Binder variants against TFB5

The target is general transcription and DNA repair factor IIH subunit TFB5, from Pezizomycotina.

Target sequence: MPRAVKGVLVECDPSIKAIILKIDEDHHHAFIVEDLDEDHLVVKEAKLAELKERLEKILEKTQMMEKDDDSDPDQPG

Starting minibinder sequence: PSAYLVMELNEKGRVKRGIIYFEDPRRDTAYTIEYENSKINARKAIEYVVKFVRKFGYRVLEVEVVRRGKIVYVRVTAVN

Backbone model:
């Protein structure tokens, strides 16, 4: 009887994806089934809650005021 | 081995929901990957199945696609 792995396709910003991949690497690839493209990952369903928790903690600690600065201001008012 | 994708498309051709199933004999593991409210289209979803199989170390020989209305059935045939 084969092992069964359930996964979920997750869409996220590349910057968020990079953090998720780091978390996965630091935990012996416990979270990610597959890295599909720049905006998409397959995450183990059973690990999704833990991944979200770890991601949230990292984002809290690395809260940076990313500039929402519009470097190309749109003139139509 | 073979990988299977079944997906339902919305009116705009994006994947409303879908499931990939792949039983990998090398790892004795069956994978079920669920899509829900995806922003990808059918072509991209098929590319993901192919990429998924290749990442597991297999060579893809054939991709069969059957469309019945909004439902698309895909079978990816792979070899060592």
């Amino acid at each position: 009887m084969p092992r069964a792995v359930k996964g979920v396709l997750v869409e996220c910003d590349p910057s968020i994806k990079a953090i998720i991949l780091k978390i996965d690497e630091d935990h012996h690839h416990a979270f990610i089934v597959e890295d599909l493209d720049e905006d998409h990952l397959v995450v183990k369903e059973a690990k999704l809650a833990e991944l979200k928790e770890r991601l949230e903690k990292i984002l809290e600690k690395t809260q940076m005021m990313e500039k929402d600065d519009d470097s190309d201001p749109d003139q139509p008012g | 081995p073979s990988a299977y994708l079944v997906m339902e498309l919305n009116e705009k051709g994006r994947v409303k929901r879908g499931i990939i199933y792949f039983e990998d004999p090398r790892r004795d593991t069956a994978y079920t990957i669920e899509y829900e409210n995806s922003k990808i289209n059918a072509r991209k979803a098929i590319e993901y199945v192919v990429k998924f199989v290749r990442k597991f170390g297999y060579r893809v020989l054939e991709v069969e696609v059957v469309r019945r209305g909004k439902i698309v059935y895909v079978r990816v045939t792979a070899v060592n």

All structures and binding effects described here are computed predictions, and none has been measured.

The first variant, T29I, is on a par with the starting design as a predicted binder, so the starting design remains the reference, the best design so far and the one each mutation is made on. On the binder's third strand, threonine and isoleucine both lie against target R3 and V5. Both are beta-branched, which may make them interchangeable here. Elsewhere, binder K39 loses its packing against target E11.

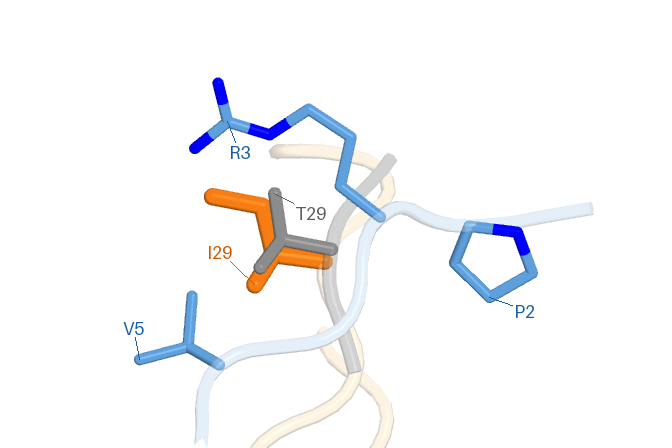
T29I beside target P2, R3 and V5, with the old side chain in gray, the new one in orange and target residues in blue. Here and below, any dashes link polar atoms that lie close in one sampled model; only those that persist from model to model count as bonds in the text.

D28Y also leaves predicted binding about where it was. Binder D28 rests against target P2 and forms a backbone hydrogen bond with target R3. Tyrosine keeps both interactions, and also touches target M1 and hydrogen bonds to its backbone. That added reach brings no evident benefit, perhaps because the end of a chain makes a mobile partner.

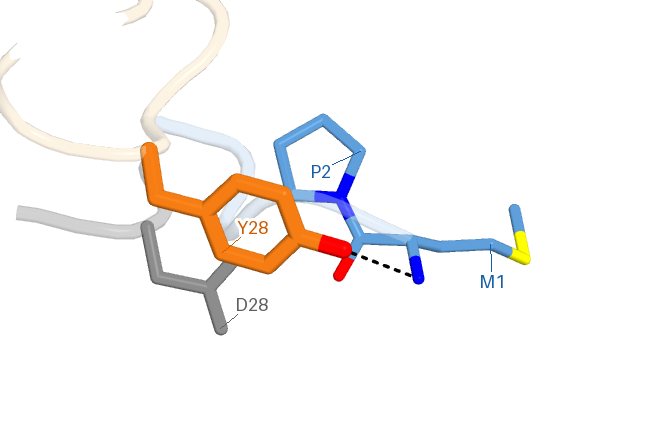
D28Y with target M1 and P2.

I33Y and F52H together make a far poorer predicted binder. In the reference, binder I33 sits against target G7 and V42, while F52, on the binder's first helix, meets target V33 and E34. The variant cannot be placed reliably on the target, so its contacts are unknown. Tyrosine may be too bulky, or histidine too polar, but the loss cannot be assigned to either mutation alone.

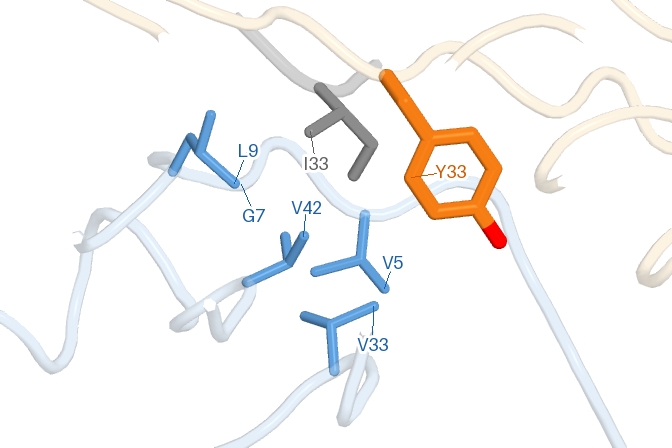
I33Y among target V5, G7, L9, V33 and V42.

With Y31H, the design is a poorer predicted binder than the reference. The tyrosine extends from the binder's third strand to cover target V5 and V33, and with histidine there is no dependable model of the complex. A plausible reading is that these valines need a broad nonpolar partner, which the smaller, more polar ring does not supply.

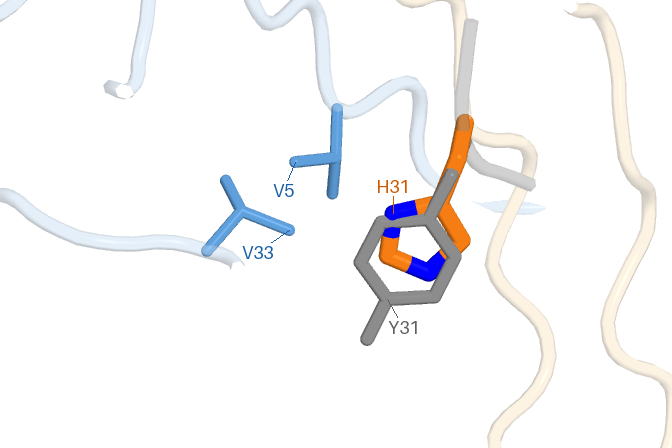
Y31H next to target V5 and V33.

The variant carrying T32Y and I33K is a far poorer predicted binder. Binder T32 pairs through its backbone with target V5 and G7, right beside the contact of I33 with target G7 and V42. How the variant would sit on the target is uncertain. Burying a lysine charge against a nonpolar surface is usually costly and could upset the strand pairing, although the tyrosine may contribute as well.

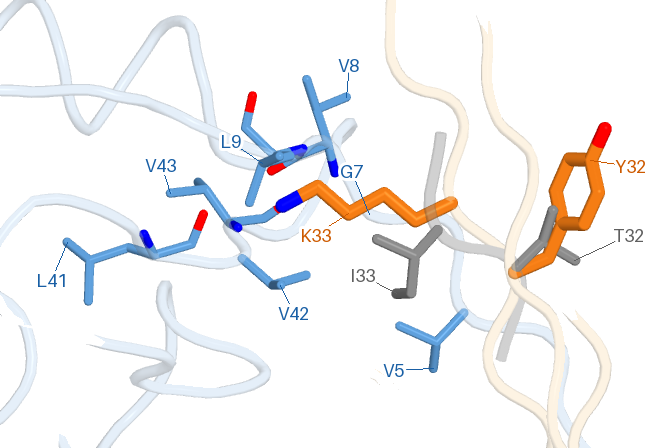
T32Y and I33K, laid onto the earlier design's pose, with target residues including V5, G7, L9 and V42.

Y48H gives a better predicted binder and becomes the reference. On the binder's first helix, Y48 contacts target L36, D37 and H40, with hydrogen bonds to D37 and H40. Histidine stays against L36 and H40 and keeps the bond to D37, but gives up the bond to H40 and the packing with D37. Binder T29 also gains a hydrogen bond to target R3. The smaller ring may simply fit this site more comfortably.

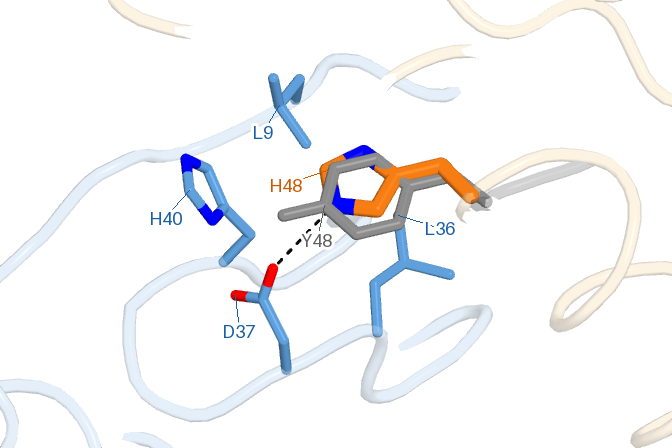
Y48H with target L9, L36, D37 and H40.

D28N is neither a better nor a poorer predicted binder, and is not kept. Asparagine reproduces the aspartate's contact with target P2 and its backbone hydrogen bond with target R3. Taken with the tyrosine variant, this suggests that binder position 28 contributes mainly through its backbone and does not need a negative charge.

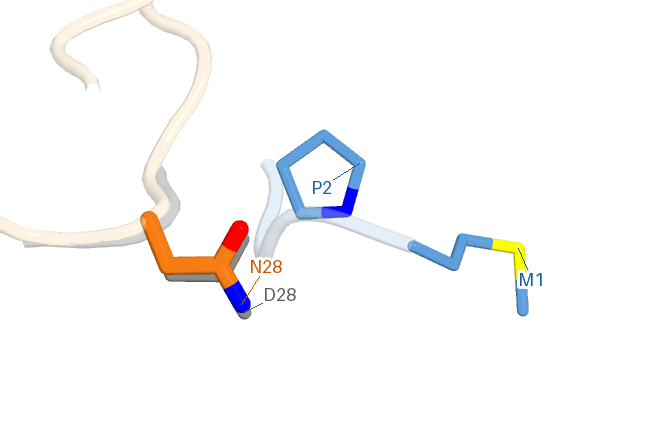
D28N near target M1 and P2.

H48L produces a far better predicted binder and is carried forward. Leucine lies against target L36 and H40, as histidine does, but cannot hydrogen bond to target D37. That aspartate instead forms salt bridges with binder K44 and K51, and binder I33 gains contact with target V8. Meanwhile, binder K51 loses its hydrogen bond to the backbone of target L36, and binder K55 its salt bridge with target E34. The likely lesson is that a nonpolar fit against L36 matters more at position 48 than the hydrogen bonds offered by tyrosine or histidine.

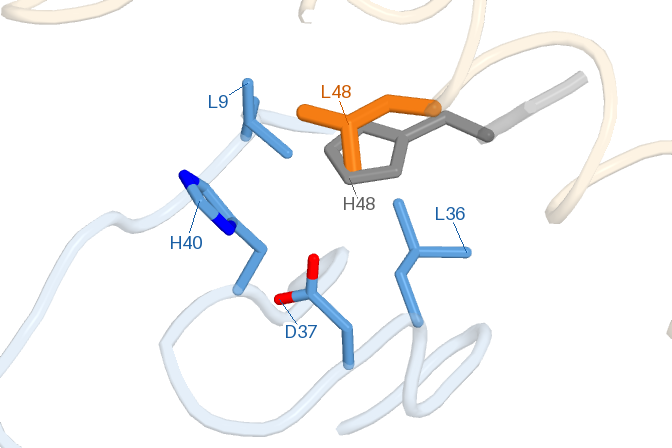
H48L alongside target L9, L36, D37 and H40.

L48A turns the new reference into a far poorer predicted binder, so leucine stays. Alanine only grazes target L9 and L36 and no longer reaches target H40, and the salt bridge between binder K44 and target D37 disappears. Being small and nonpolar is apparently not enough: the side chain must also be long enough to fill the space between the helix and the target.

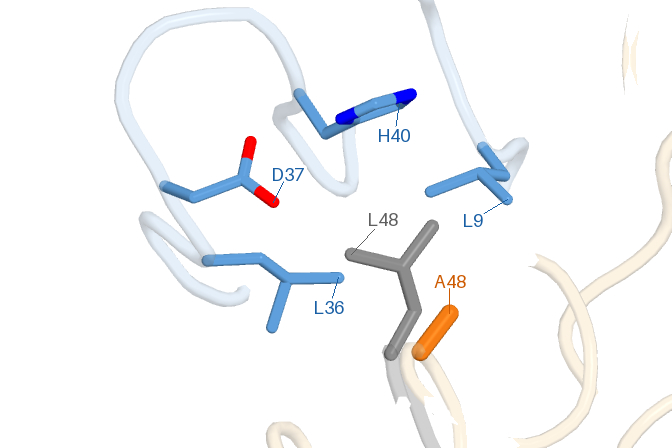
L48A with target L9, L36, D37 and H40.

Y35M makes a better predicted binder, and the reference now includes it. Both side chains reach from the binder's third strand to target L9, and with methionine in place binder L48 meets L9 too. A flexible, nonpolar chain may let the strand and helix close around this leucine more snugly than a rigid ring allows.

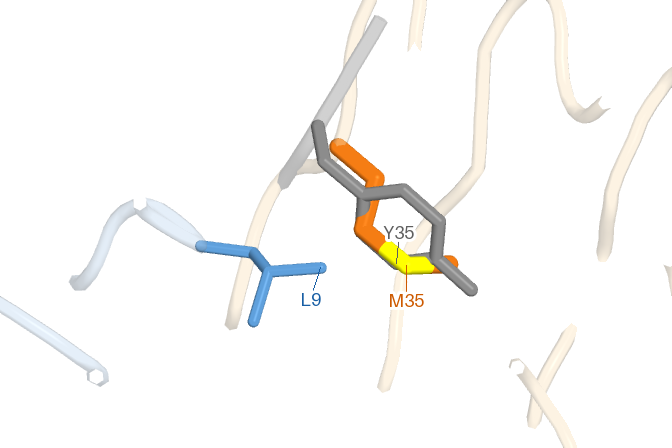
Y35M beside target L9.

F52L makes no appreciable difference to predicted binding, and phenylalanine is retained. In the current reference, binder F52 spans target V33, E34, L36 and V42, whereas leucine reaches only target E34 and L36. The contacts with the valines therefore seem dispensable, at least while a sizeable nonpolar side chain occupies this part of the helix.

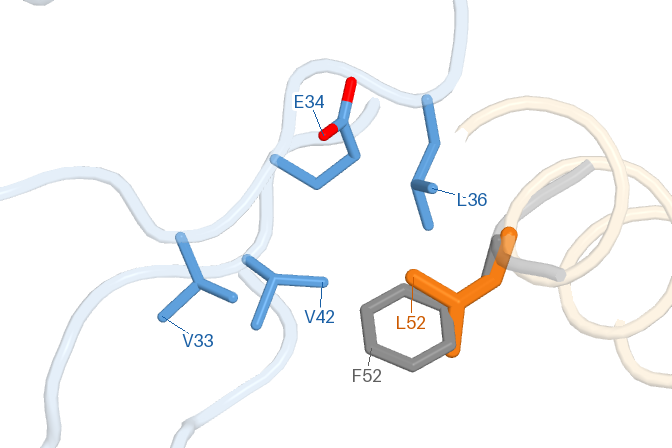
F52L among target V33, E34, L36 and V42.

The K44M variant is about as good a predicted binder as the reference, which stays unchanged. The lysine on the binder's first helix forms a salt bridge with target D37, while methionine makes no lasting contact with the target. The bridge appears to add little, as is common for charge pairs exposed to water. This also argues against its being the main cause of the large effects at position 48.

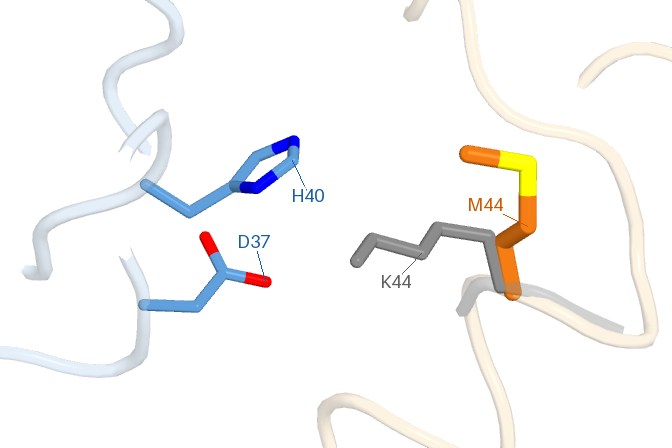
K44M with target D37 and H40.

S38L combined with F56L yields a better predicted binder, and both pass into the reference. In a binder loop, S38 hydrogen bonds to target E11, whereas leucine lies against both L9 and E11 of the target. On the helix, F56 rests on target E34, which L56 only brushes. Binder K39 gains packing with target E11, while the T29 packing with target R3, the L48 contact with target L9 and the K51 salt bridge with target D37 are lost. Nonpolar cover for L9 from the loop could explain the gain, but neither mutation is tested alone.

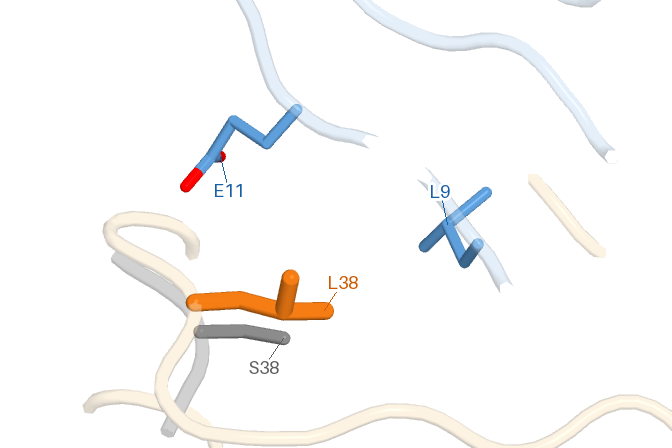
S38L next to target L9 and E11.

Pairing E34M with I71T leaves predicted binding essentially unchanged, and neither is adopted. Binder E34 makes backbone hydrogen bonds with target G7 and L9, and its side chain lies near the similarly charged target E45. Methionine keeps the backbone bonds and removes the charge, so the lack of a gain suggests that any repulsion is mild. Position 71, on the binder's fifth strand, has no persistent contact with the target as either residue.

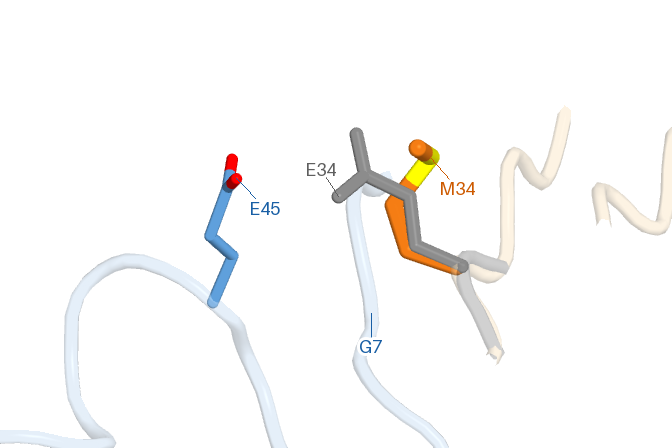
Binder E34M with target G7 and E45.

K55L gives a comparable predicted binder and is set aside. The lysine, on the first helix, touches target E34 and D35 and hydrogen bonds to the D35 backbone. Leucine meets target E34 and L36 instead. Binder K51 also settles against target L36 and bonds to its backbone, and binder R27 gains a backbone hydrogen bond to target R3. These gains and losses may roughly cancel.

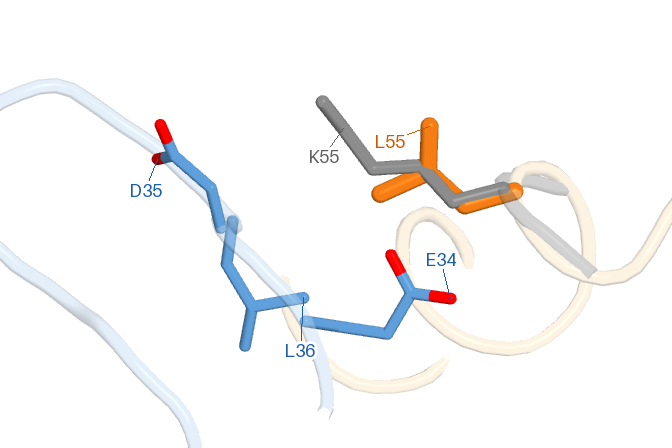
K55L beside target E34, D35 and L36.

With L38M, predicted binding again holds level, so the reference keeps leucine. Methionine covers the same target residues, L9 and E11, and binder K51 recovers its salt bridge with target D37 to no clear advantage. This loop position seems to accept either of these medium-sized nonpolar side chains.

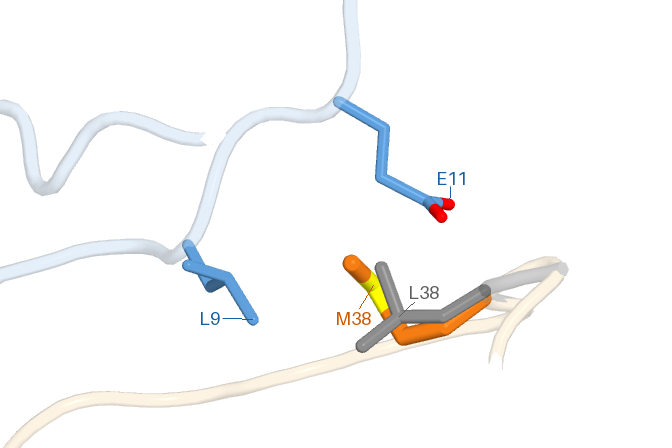
L38M with target L9 and E11.

A30R together with E34N is no better or poorer a predicted binder than the reference. Arginine loses the alanine's contact with target P2 but preserves the backbone bonds to target R3 and V5. Asparagine preserves those to target G7 and L9, and replaces the like-charge encounter with target E45 by a hydrogen bond. The effects could offset each other, but the simpler inference is that both binder positions work chiefly through their backbones.

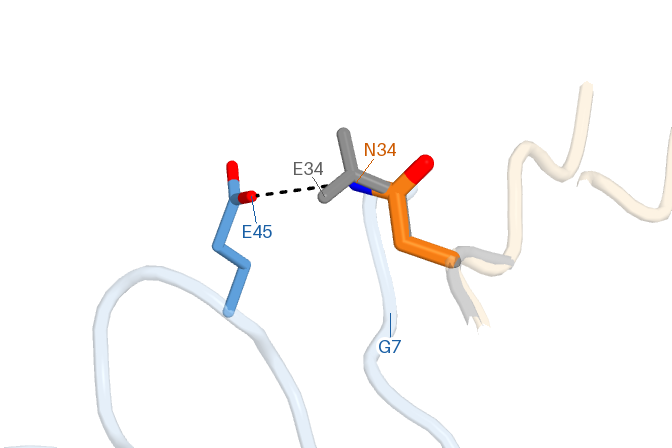
Binder E34N near target G7 and E45.

Y31N with K51R makes a poorer predicted binder. Asparagine touches target A4 and forms a backbone hydrogen bond with target V5, but gives up the tyrosine's packing against target V5 and V33. On the helix, K51 only skims target L36 and D37, whereas arginine lies against both and bonds to the L36 backbone. Lost cover of the valines is the likelier cause, in line with Y31H, though this variant does not separate the mutations.

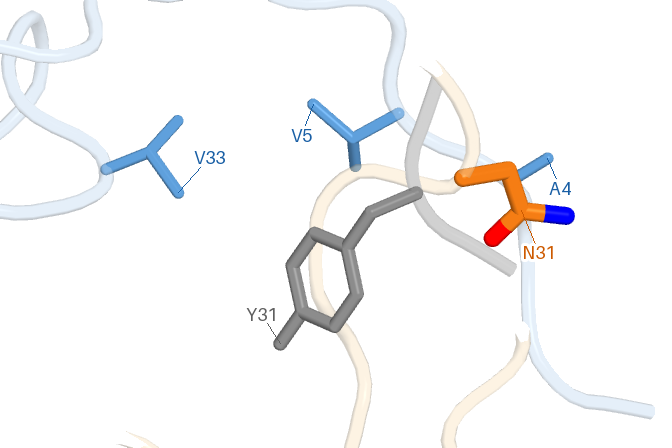
Y31N with target A4, V5 and V33.

K70L has no notable effect on predicted binding and is not taken up. The position lies in a binder loop, where neither lysine nor leucine engages the target in a sustained way. The added nonpolar surface presumably has nothing on the target to cover.

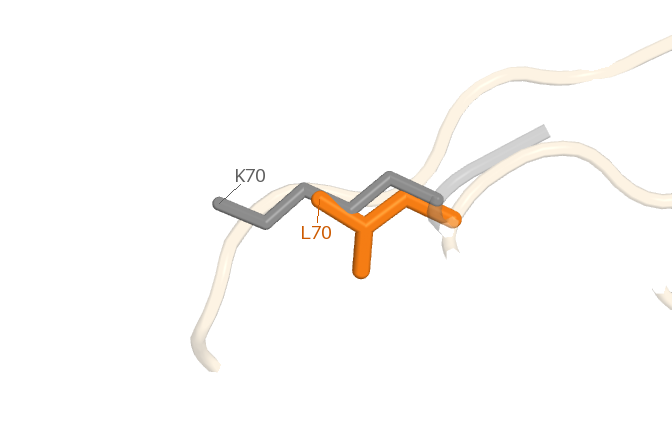
K70L, with no target residue close enough to be drawn.

The best design overall carries Y35M, S38L, Y48L and F56L relative to the starting design. It is a far better predicted binder than the start, and its interface is modelled with confidence.

Final sequence: PSAYLVMELNEKGRVKRGIIYFEDPRRDTAYTIEMENLKINARKAIELVVKFVRKLGYRVLEVEVVRRGKIVYVRVTAVN

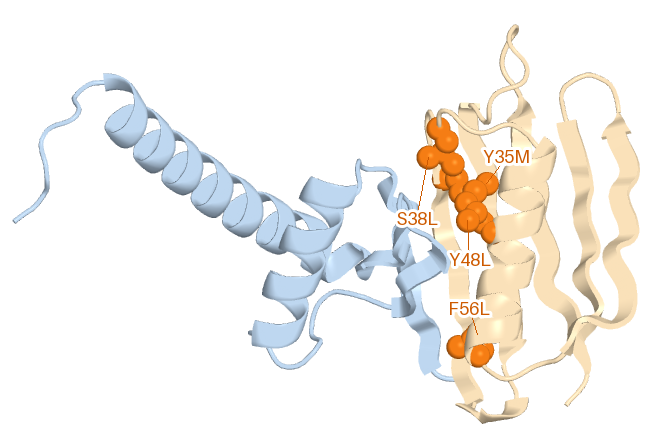
The whole final complex, with the target in pale blue, the binder in pale orange and the side chains that differ from the start as orange spheres.

The predictions favor a binder that pairs a strand with the target's backbone at R3, V5, G7 and L9 and covers the neighboring side chains with nonpolar groups. Binder positions 28, 30, 32 and 34 supply the pairing. Of these, 28, 30 and 34 tolerate quite different side chains, while 32 is changed only alongside 33 and remains an open question. Between them, the favored residues are tyrosine at 31, over target V5 and V33, and isoleucine at 33, against target G7, V8, L9 and V42, although the evidence for 33 comes only from paired mutations.

The clearest preference is at binder position 48, facing target L36 and H40, where leucine does far better than histidine or alanine, and histidine does better than tyrosine. Around target L9, the predictions favor methionine over tyrosine at binder position 35, with leucine or methionine at 38, bearing in mind that the gain with S38L comes jointly with F56L. Binder position 52 accepts either phenylalanine or leucine.

The changes to avoid, on these predictions, are smaller polar residues at binder position 31, bulky or charged ones at 33, and either a polar ring or a very short side chain at 48. Little is expected from reaching for target M1, adding salt bridges to target D37 or relieving the like charge near target E45. Predicted binding responds most to well-sized nonpolar side chains beside an intact strand pairing.